Nanobody substitutions against a halobacterial DUF7344 domain-containing protein

The surface covered by the binder was mostly helical. It joined a helix near the C-terminus of the target to helical segments from earlier in the chain, with a stretch of N-terminal loop at one edge. The target was a DUF7344 domain-containing protein from Halobacteria, possibly a single domain of it, and the binder was a 115-residue nanobody (VHH). All structures and effects on binding described here came from computational prediction, not from experiments at the bench.

Target sequence: MQTNQTGRSPMPDSDGTIKWGDLLSSRRRALIAMVLLENSGGDPIDVGELATEVARLESQTQGPVDKKSRQSVYTTSTQYHLPKLDSANVINYDSTTVAPGEHLRRYYAFAVLLPGSEIESRPLSP

Starting nanobody sequence: EVQLVESGGGLVQAGESLRLSCAASGSTSDPGWMGWYRQPPGKQREGVAAIVYEDVTVYAESVKGRFAISKANAKNTVYLQMNSLRPEDTAVYYCKVKVNYRYYWGQGTQVTVSS

The two are predicted to dock like this:
């Protein structure tokens, strides 16, 4: 029986060929990468703090973040997004802390560049 | 505030090369992400290439192997070397830089490739 990842999710080639497919299709995952890279010095960040900052960016607010929005980011990130990014070596996730992984900068480069990643400023919902 | 000026566009024959440049001024820190987009006639703007920090480069599949993005030390300037140009590369080319959480766009430079 074929193993799906052979120990890893699909990885970018050294020549820059895009191999991540679905990993680049989520704005929330792109925002996670952005928050981690833009954190002071790129240091590890607490998952709760990460969820707050991602929710802030999604709502495009400078002030307090809606509690339900933060909870949604926290829940989907811990259940889906952080494990996916971790398995692709974009981040290192240990359930409480998120740190830069080997491919964080390449993932981020594509996430900002490609239209499917939707990290670019988009109109707010009406 | 950061301002971007693109240059190097023009009219060329298929198979020829062009080099675009984009100079960023007014930044208090080096851009962490610099890249090029293009908007072909009647189509949406699409990403072409990006360089992150010092040397991580990525390319759209359609230009891989023909285009090369690079950054000039100490100048906050990004270049796009475009080789083996094709008529479908005809577009207005825009540079974009990210400083902190803000994106800045250039005004665009026209590249026209005739058959």
């Amino acid at each position: 029986m074929q193993t799906n990842q052979t120990g890893r999710s699909p990885m970018p080639d050294s020549d820059g060929t895009i191999k991540w497919g679905d990993l680049l299709s989520s704005r929330r995952r792109a925002l996670i990468a952005m928050v981690l890279l833009e954190n002071s010095g790129g240091d590890p960040i607490d998952v709760g703090e990460l969820a707050t900052e991602v929710a802030r960016l999604e709502s495009q607010t400078q002030g307090p973040v809606d509690k339900k929005s933060r909870q949604s980011v926290y829940t989907t990130s811990t259940q889906y997004h952080l494990p996916k990014l971790d398995s692709a070596n974009v981040i290192n996730y240990d359930s409480t802390t998120v740190a830069p992984g080997e491919h964080l900068r390449r993932y981020y480069a594509f996430a900002v560049l490609l239209p499917g990643s939707e990290i670019e400023s988009r109109p707010l919902s009406p | 505030e950061v301002q971007l000026v693109e240059s190097g566009g023009g009219l060329v024959q298929a198979g020829e090369s062009l080099r675009l440049s984009c100079a960023a001024s007014g930044s208090t820190s080096d851009p962490g992400w610099m890249g090029w987009y293009r908007q072909p006639p009647g189509k949406q703007r699409e990403g072409v290439a990006a360089i992150v920090y010092e040397d991580v480069t990525v390319y759209a599949e359609s230009v891989k192997g023909r285009f090369a993005i690079s950054k000039a030390n100490a100048k906050n300037t990004v270049y796009l070397q475009m080789n083996s140009l094709r008529p479908e590369d005809t577009a207005v080319y825009y540079c974009k830089v990210k400083v902190n959480y803000r994106y800045y766009w250039g005004q665009g430079t026209q590249v026209t490739v005739s058959s």

Residues are numbered sequentially along each chain, not by an antibody numbering scheme. In the starting model, the binder's Trp33 in CDR1 and Tyr37 in the framework met the target's Tyr108 to Leu113 segment. CDR2 lay along the same helix, around the target's Arg105 to Phe110, while CDR3 reached across to the target's Met34, Glu38 and Leu57. The binder's framework Lys64 formed a salt bridge with Asp15 in the target's loop. A script chose each substitution and applied it to the current lead, meaning the best design up to that point, which also served as the comparison.

Y53F, in CDR2, was predicted to be tolerated, scoring about level with the starting design. The binder's Tyr53 had rested against the target's Arg105. Phenylalanine kept that contact and also reached the target's Leu37, while elsewhere the binder's Lys98 lost its hydrogen bond to the target's Tyr108. The tyrosine hydroxyl therefore seemed dispensable, with the ring doing the packing. The starting design remained the current lead.

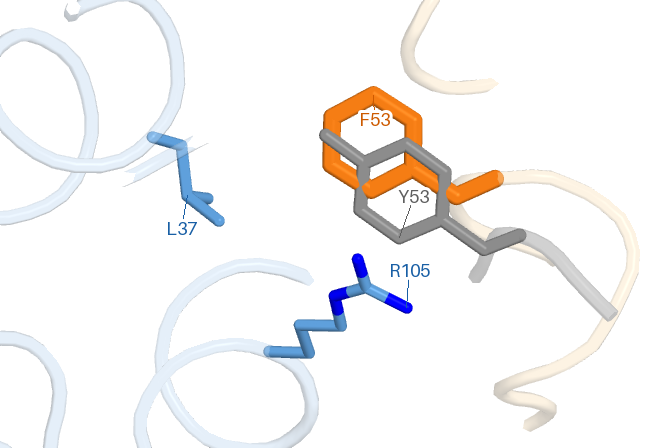
Y53F is shown beside the target's Leu37 and Arg105, with the old side chain in gray, the new one in orange and target residues in blue. Each close-up shows one of several predicted models, with close polar atoms joined by dashes; the discussion ignores those that don't recur across predictions.

W33L, in CDR1, was predicted to diminish binding. The binder's Trp33 had lain against the target's Tyr108, Val112 and Leu113 and hydrogen-bonded to the backbone of Ala109. Leucine still touched Tyr108 and Val112, but it fell short of Leu113 and had no side-chain donor for the hydrogen bond. The binder's Tyr37 also lost its bond to the Leu113 backbone, and new contacts from the binder's Tyr53 and Tyr103 did not make up the difference. The indole probably suited this site because it combines a broad nonpolar face with an NH group. Trp33 was kept.

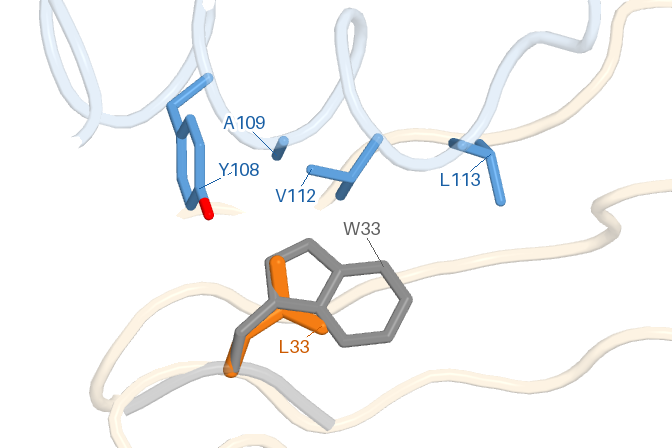
W33L is shown with the target's Tyr108, Ala109, Val112 and Leu113.

V58T, in CDR2, was predicted to be severely damaging. The binder's Val58 had sat against Arg106, Ala109 and Phe110 on the target's helix, and with threonine the model could not place the nanobody reliably. Threonine has nearly the shape of valine but carries a hydroxyl in place of one methyl group. A plausible reading is that this largely nonpolar spot offered the hydroxyl no partner to replace the water it would shed.

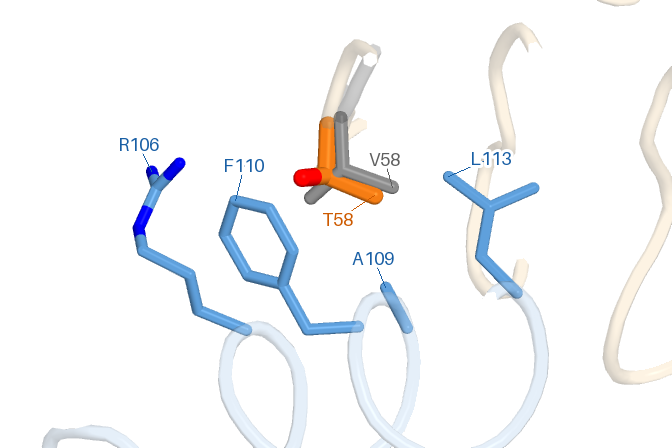
V58T is shown with the target's Arg106, Ala109, Phe110 and Leu113.

V58L was expected to hurt badly. No dependable complex emerged, so there were no new contacts to compare with those of valine on the target's Arg106, Ala109 and Phe110. Leucine is also nonpolar, but it is longer and branches one carbon farther from the backbone. The result suggested that the site depended on shape as well as hydrophobicity.

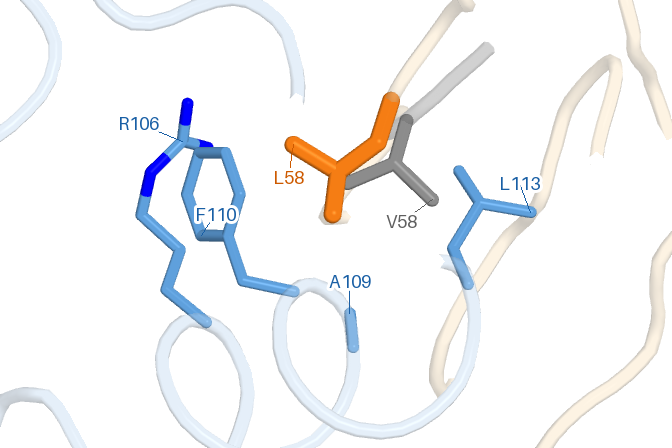
V58L is shown against the target's Arg106, Ala109, Phe110 and Leu113.

K96I, at the base of CDR3, was predicted to be very harmful. The binder's Lys96 had only grazed the target's Val112, yet the isoleucine design had no trustworthy binding geometry. So light a contact did not explain so large a loss. The long, charged side chain may have mattered for the shape of CDR3 or for electrostatics, but neither was established. Lysine stayed.

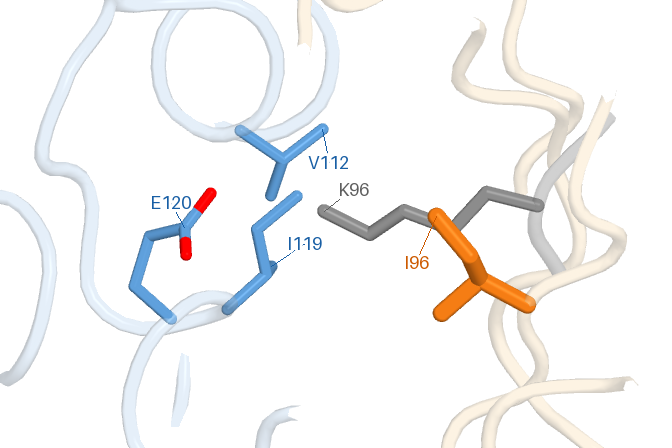
K96I is shown near the target's Val112, Ile119 and Glu120.

Y59R, in CDR2, was predicted to be harmless, with no real gain. The binder's Tyr59 had brushed the target's Gly16 and Phe110, and arginine made similarly faint contact with Asp15 and Phe110. Although this put a positive charge near an acidic residue, no salt bridge appeared. The position seemed to lie at the rim of the interface, and the current lead was unchanged.

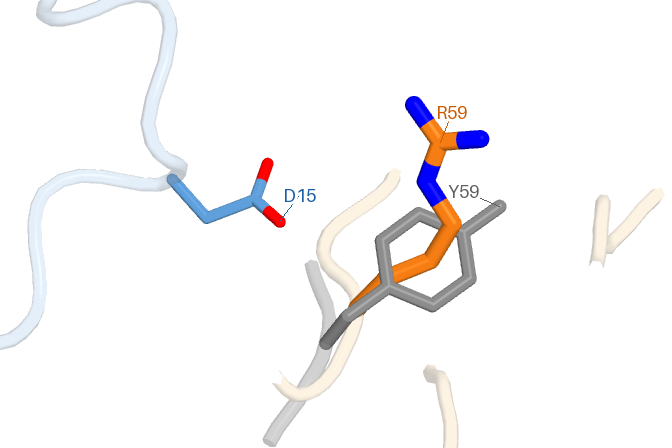
Y59R is shown near the target's Asp15.

V58G underperformed in silico by a wide margin. Glycine removed the side chain that had met the target's Arg106, Ala109 and Phe110, and the nanobody's placement became uncertain. The likely costs were an empty space against the helix and a more flexible binder backbone.

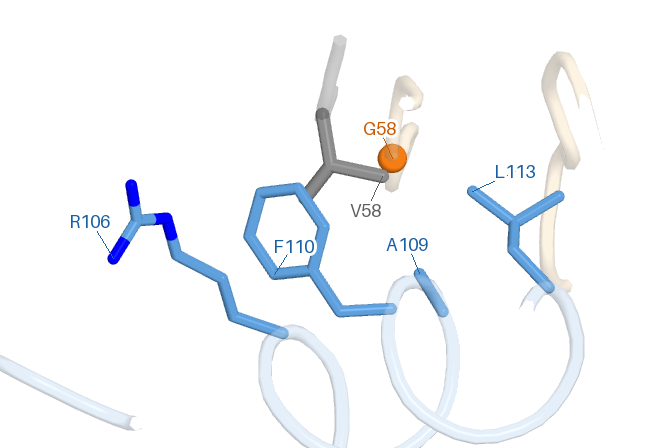
V58G is shown with the target's Arg106, Ala109, Phe110 and Leu113.

V58Y was predicted to diminish binding sharply. The model found no convincing arrangement of the two proteins. Valine had fitted close against the target's Ala109, between Arg106 and Phe110, and a phenol ring probably needed more room than that face of the helix allowed. Val58 was retained.

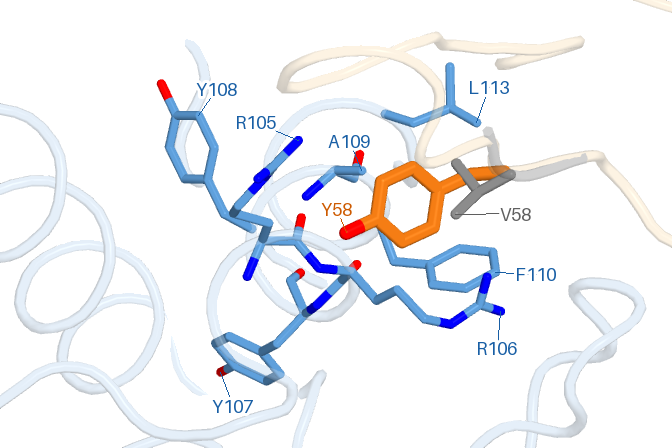
V58Y, laid onto the earlier design's pose, is shown with the target's Arg105 to Phe110 and Leu113.

Y103E, in CDR3, was predicted to boost binding. The binder's Tyr103 had leaned on the target's Val112, whereas glutamate made no lasting contact with the target. The gains appeared at other binder residues. Lys98 now packed against Val112, Tyr53 reached the target's Leu37, and Tyr101 formed a backbone hydrogen bond with the target's Glu38. In exchange, Lys98 gave up its salt bridge to Glu38 and its hydrogen bond to the target's Tyr108. The benefit thus looked indirect, perhaps because removing the ring let CDR3 settle differently against the helices. This design became the current lead, and Glu103 was carried forward.

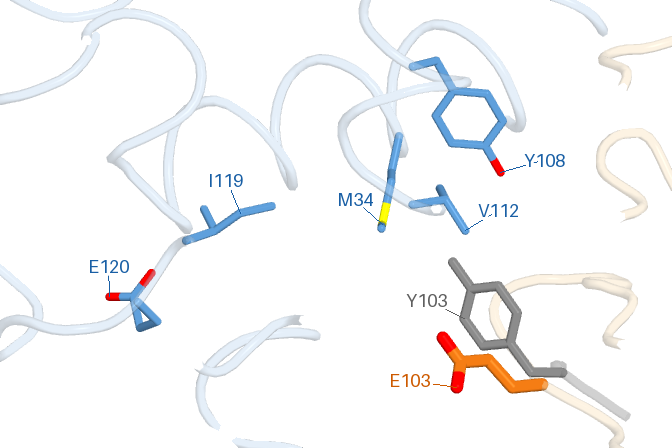
Y103E is shown with the target's Met34, Tyr108, Val112, Ile119 and Glu120.

Y101E, in CDR3, was expected to hurt severely. In the current lead, the binder's Tyr101 spread across the target's Met34, Val35, Glu38 and Leu57, in addition to its backbone bond with Glu38. With glutamate, no reliable complex was predicted. The substitution took a ring away from a mostly hydrophobic patch and brought a negative charge close to Glu38, and either could have contributed.

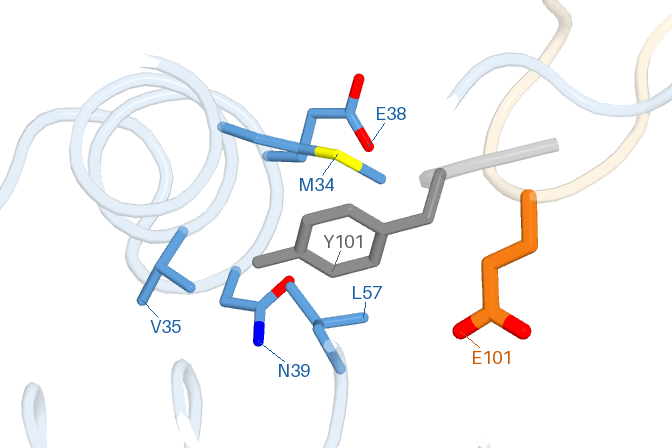
Y101E is shown with the target's Met34, Val35, Glu38, Asn39 and Leu57.

K98S, also in CDR3, was predicted to be strongly damaging. The binder's Lys98 had lain against the target's Met34 and Val112, and serine replaced that packing with a hydrogen bond to Glu38. The binder's Trp33 was disturbed too, gaining a hydrogen bond to the target's Tyr108 but losing both its bond to the Ala109 backbone and its contact with Leu113. Since the current lead had no salt bridge at Lys98, the loss pointed to the value of lysine's long hydrocarbon stem, which serine was too short to replace. Lys98 was kept.

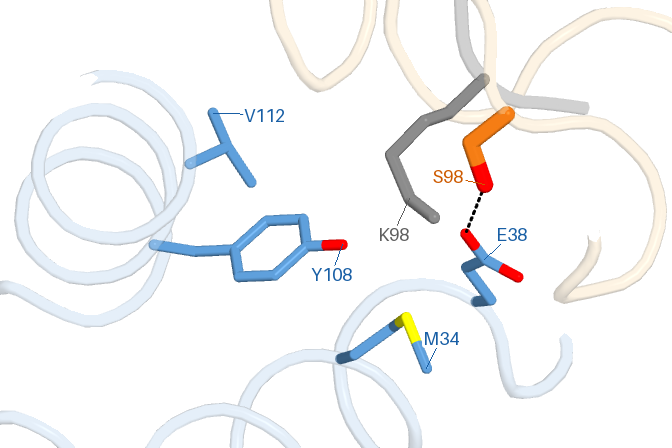
K98S is shown with the target's Met34, Glu38, Tyr108 and Val112.

Y59W, in CDR2, performed about as well in silico as the current lead. The binder's Tyr59 had made only glancing contact with the target's Phe110, while the larger tryptophan met Gln5 near the target's N-terminus. That added contact brought no clear benefit, consistent with a peripheral position that accepted quite different side chains. The substitution was not carried forward.

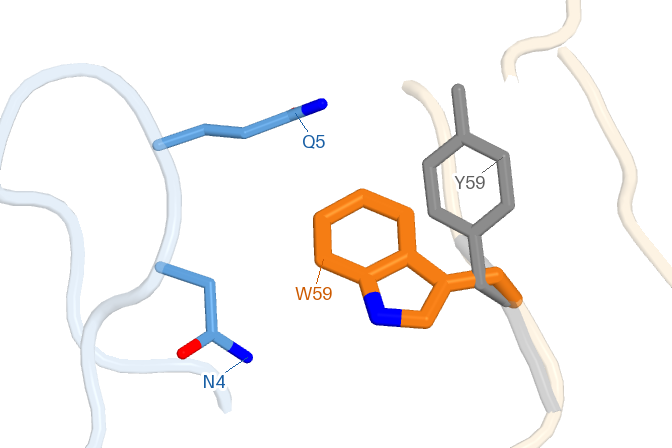
Y59W is shown near the target's Asn4 and Gln5, with the old binder laid onto the new pose.

Y101K, in CDR3, was predicted to be highly harmful. Where tyrosine had covered the target's Met34, Val35, Glu38 and Leu57, lysine only skimmed Asn39, and the nanobody shifted on the target. The binder's Lys98 recovered its salt bridge to Glu38 but left Val112. The binder's Trp33 lost its bond to the Ala109 backbone, and its Val52 came away from Arg105. With both a positive and a negative residue faring poorly here, loss of the ring was a better explanation than the sign of the charge.

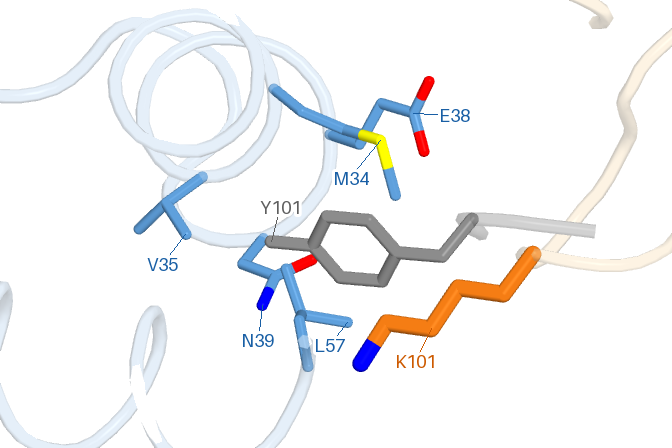
Y101K is shown with the target's Met34, Val35, Glu38, Asn39 and Leu57.

V52N, in CDR2, was predicted to diminish binding greatly. The binder's Val52 had nestled against the target's Arg105, Tyr108 and Ala109, and the asparagine design could not be positioned with confidence. An amide needs hydrogen-bonding partners when it is buried, and this stretch of helix probably offered mainly nonpolar surface. Valine stayed.

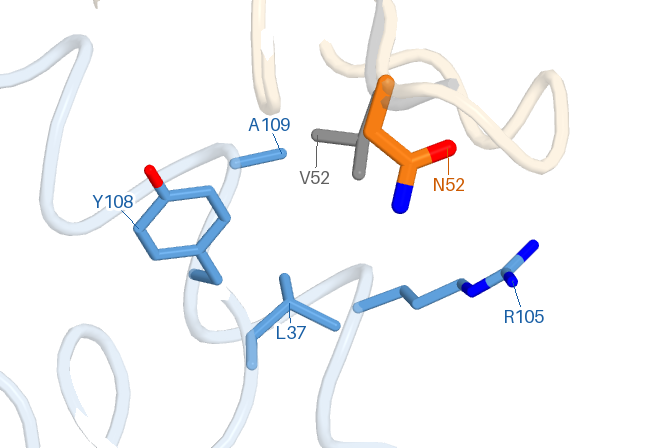
V52N, laid onto the earlier design's pose, is shown with the target's Leu37, Arg105, Tyr108 and Ala109.

V58M fell far behind the current lead in silico. Valine's contacts with the target's Arg106, Ala109 and Phe110 gave way to a complex too uncertain to interpret. Methionine is nonpolar and flexible enough to adapt to many pockets, but it is long and unbranched. Taken with threonine, leucine, glycine and tyrosine, it suggested that position 58 needed a side chain that was at once compact, branched and nonpolar.

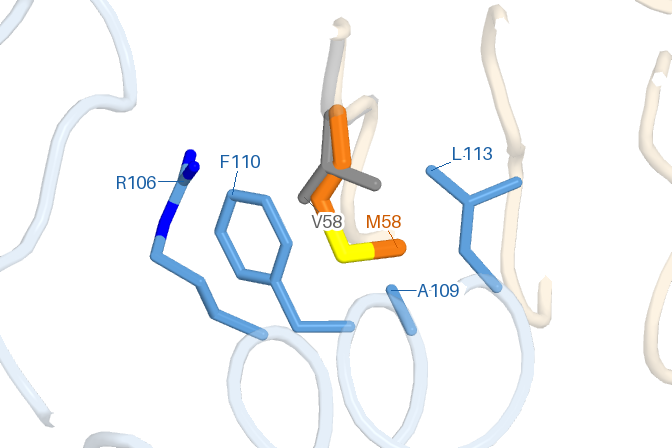
V58M, laid onto the earlier design's pose, is shown with the target's Arg106, Ala109, Phe110 and Leu113.

Y101F, in CDR3, was predicted to be advantageous. Phenylalanine preserved tyrosine's packing on the target's Met34, Val35, Glu38 and Leu57, along with the backbone hydrogen bond to Glu38, and it added contact with Asn39. The binder's Lys98 also regained its salt bridge to Glu38. Without the hydroxyl, the ring may have seated more comfortably on this mostly nonpolar patch. The result agreed with the glutamate and lysine designs in pointing to the ring as the useful feature, and this design became the current lead.

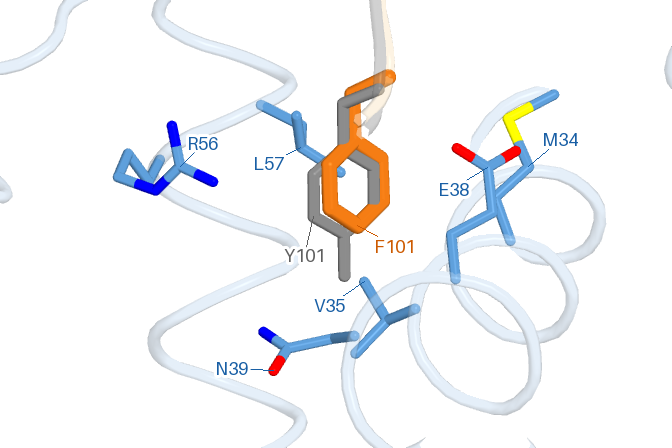
Y101F is shown with the target's Met34, Val35, Glu38, Asn39, Arg56 and Leu57.

The best design overall combined Y103E and Y101F. It outperformed the starting nanobody in silico, and its interface was predicted with moderate confidence. In its model, the binder's Asp55 also formed a salt bridge with the target's Arg105, and the binder's Lys96 hydrogen-bonded to the backbone of the target's Val112.

Final nanobody sequence: EVQLVESGGGLVQAGESLRLSCAASGSTSDPGWMGWYRQPPGKQREGVAAIVYEDVTVYAESVKGRFAISKANAKNTVYLQMNSLRPEDTAVYYCKVKVNFREYWGQGTQVTVSS

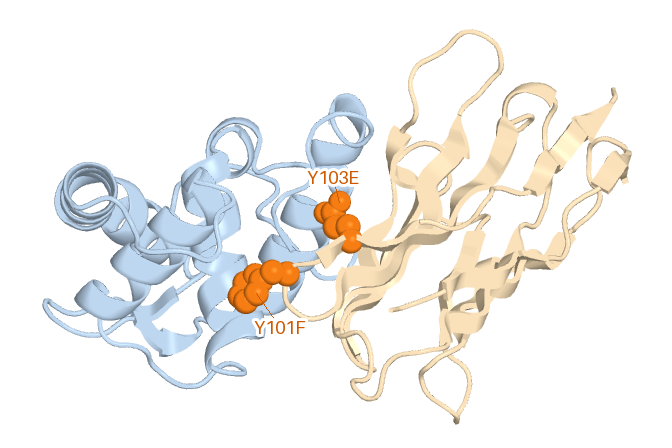
The whole final complex is shown with the target in pale blue, the binder in pale orange and the side chains that differ from the start as orange spheres.

The predictions favored a binder that fitted closely against the target's Arg105 to Leu113 helix and placed an aromatic ring on the patch around Met34, Val35 and Leu57. Along the helix, they favored valine at binder positions 52 and 58 and tryptophan at 33, whose indole both packed and bonded to the target's backbone. The binder's Tyr37 added further backbone bonds, although it was never varied. In CDR3, they favored phenylalanine over tyrosine at 101, the long lysine at 98 between the target's Met34, Glu38 and Val112, lysine over isoleucine at 96, and glutamate over tyrosine at 103. Position 53 accepted either ring tried, and position 59 accepted arginine or tryptophan without gain. The changes to avoid, according to the models, were a charged residue in place of the ring at 101, a polar residue at 52 or 58, a larger or smaller side chain at 58, and shorter side chains at 33 or 98.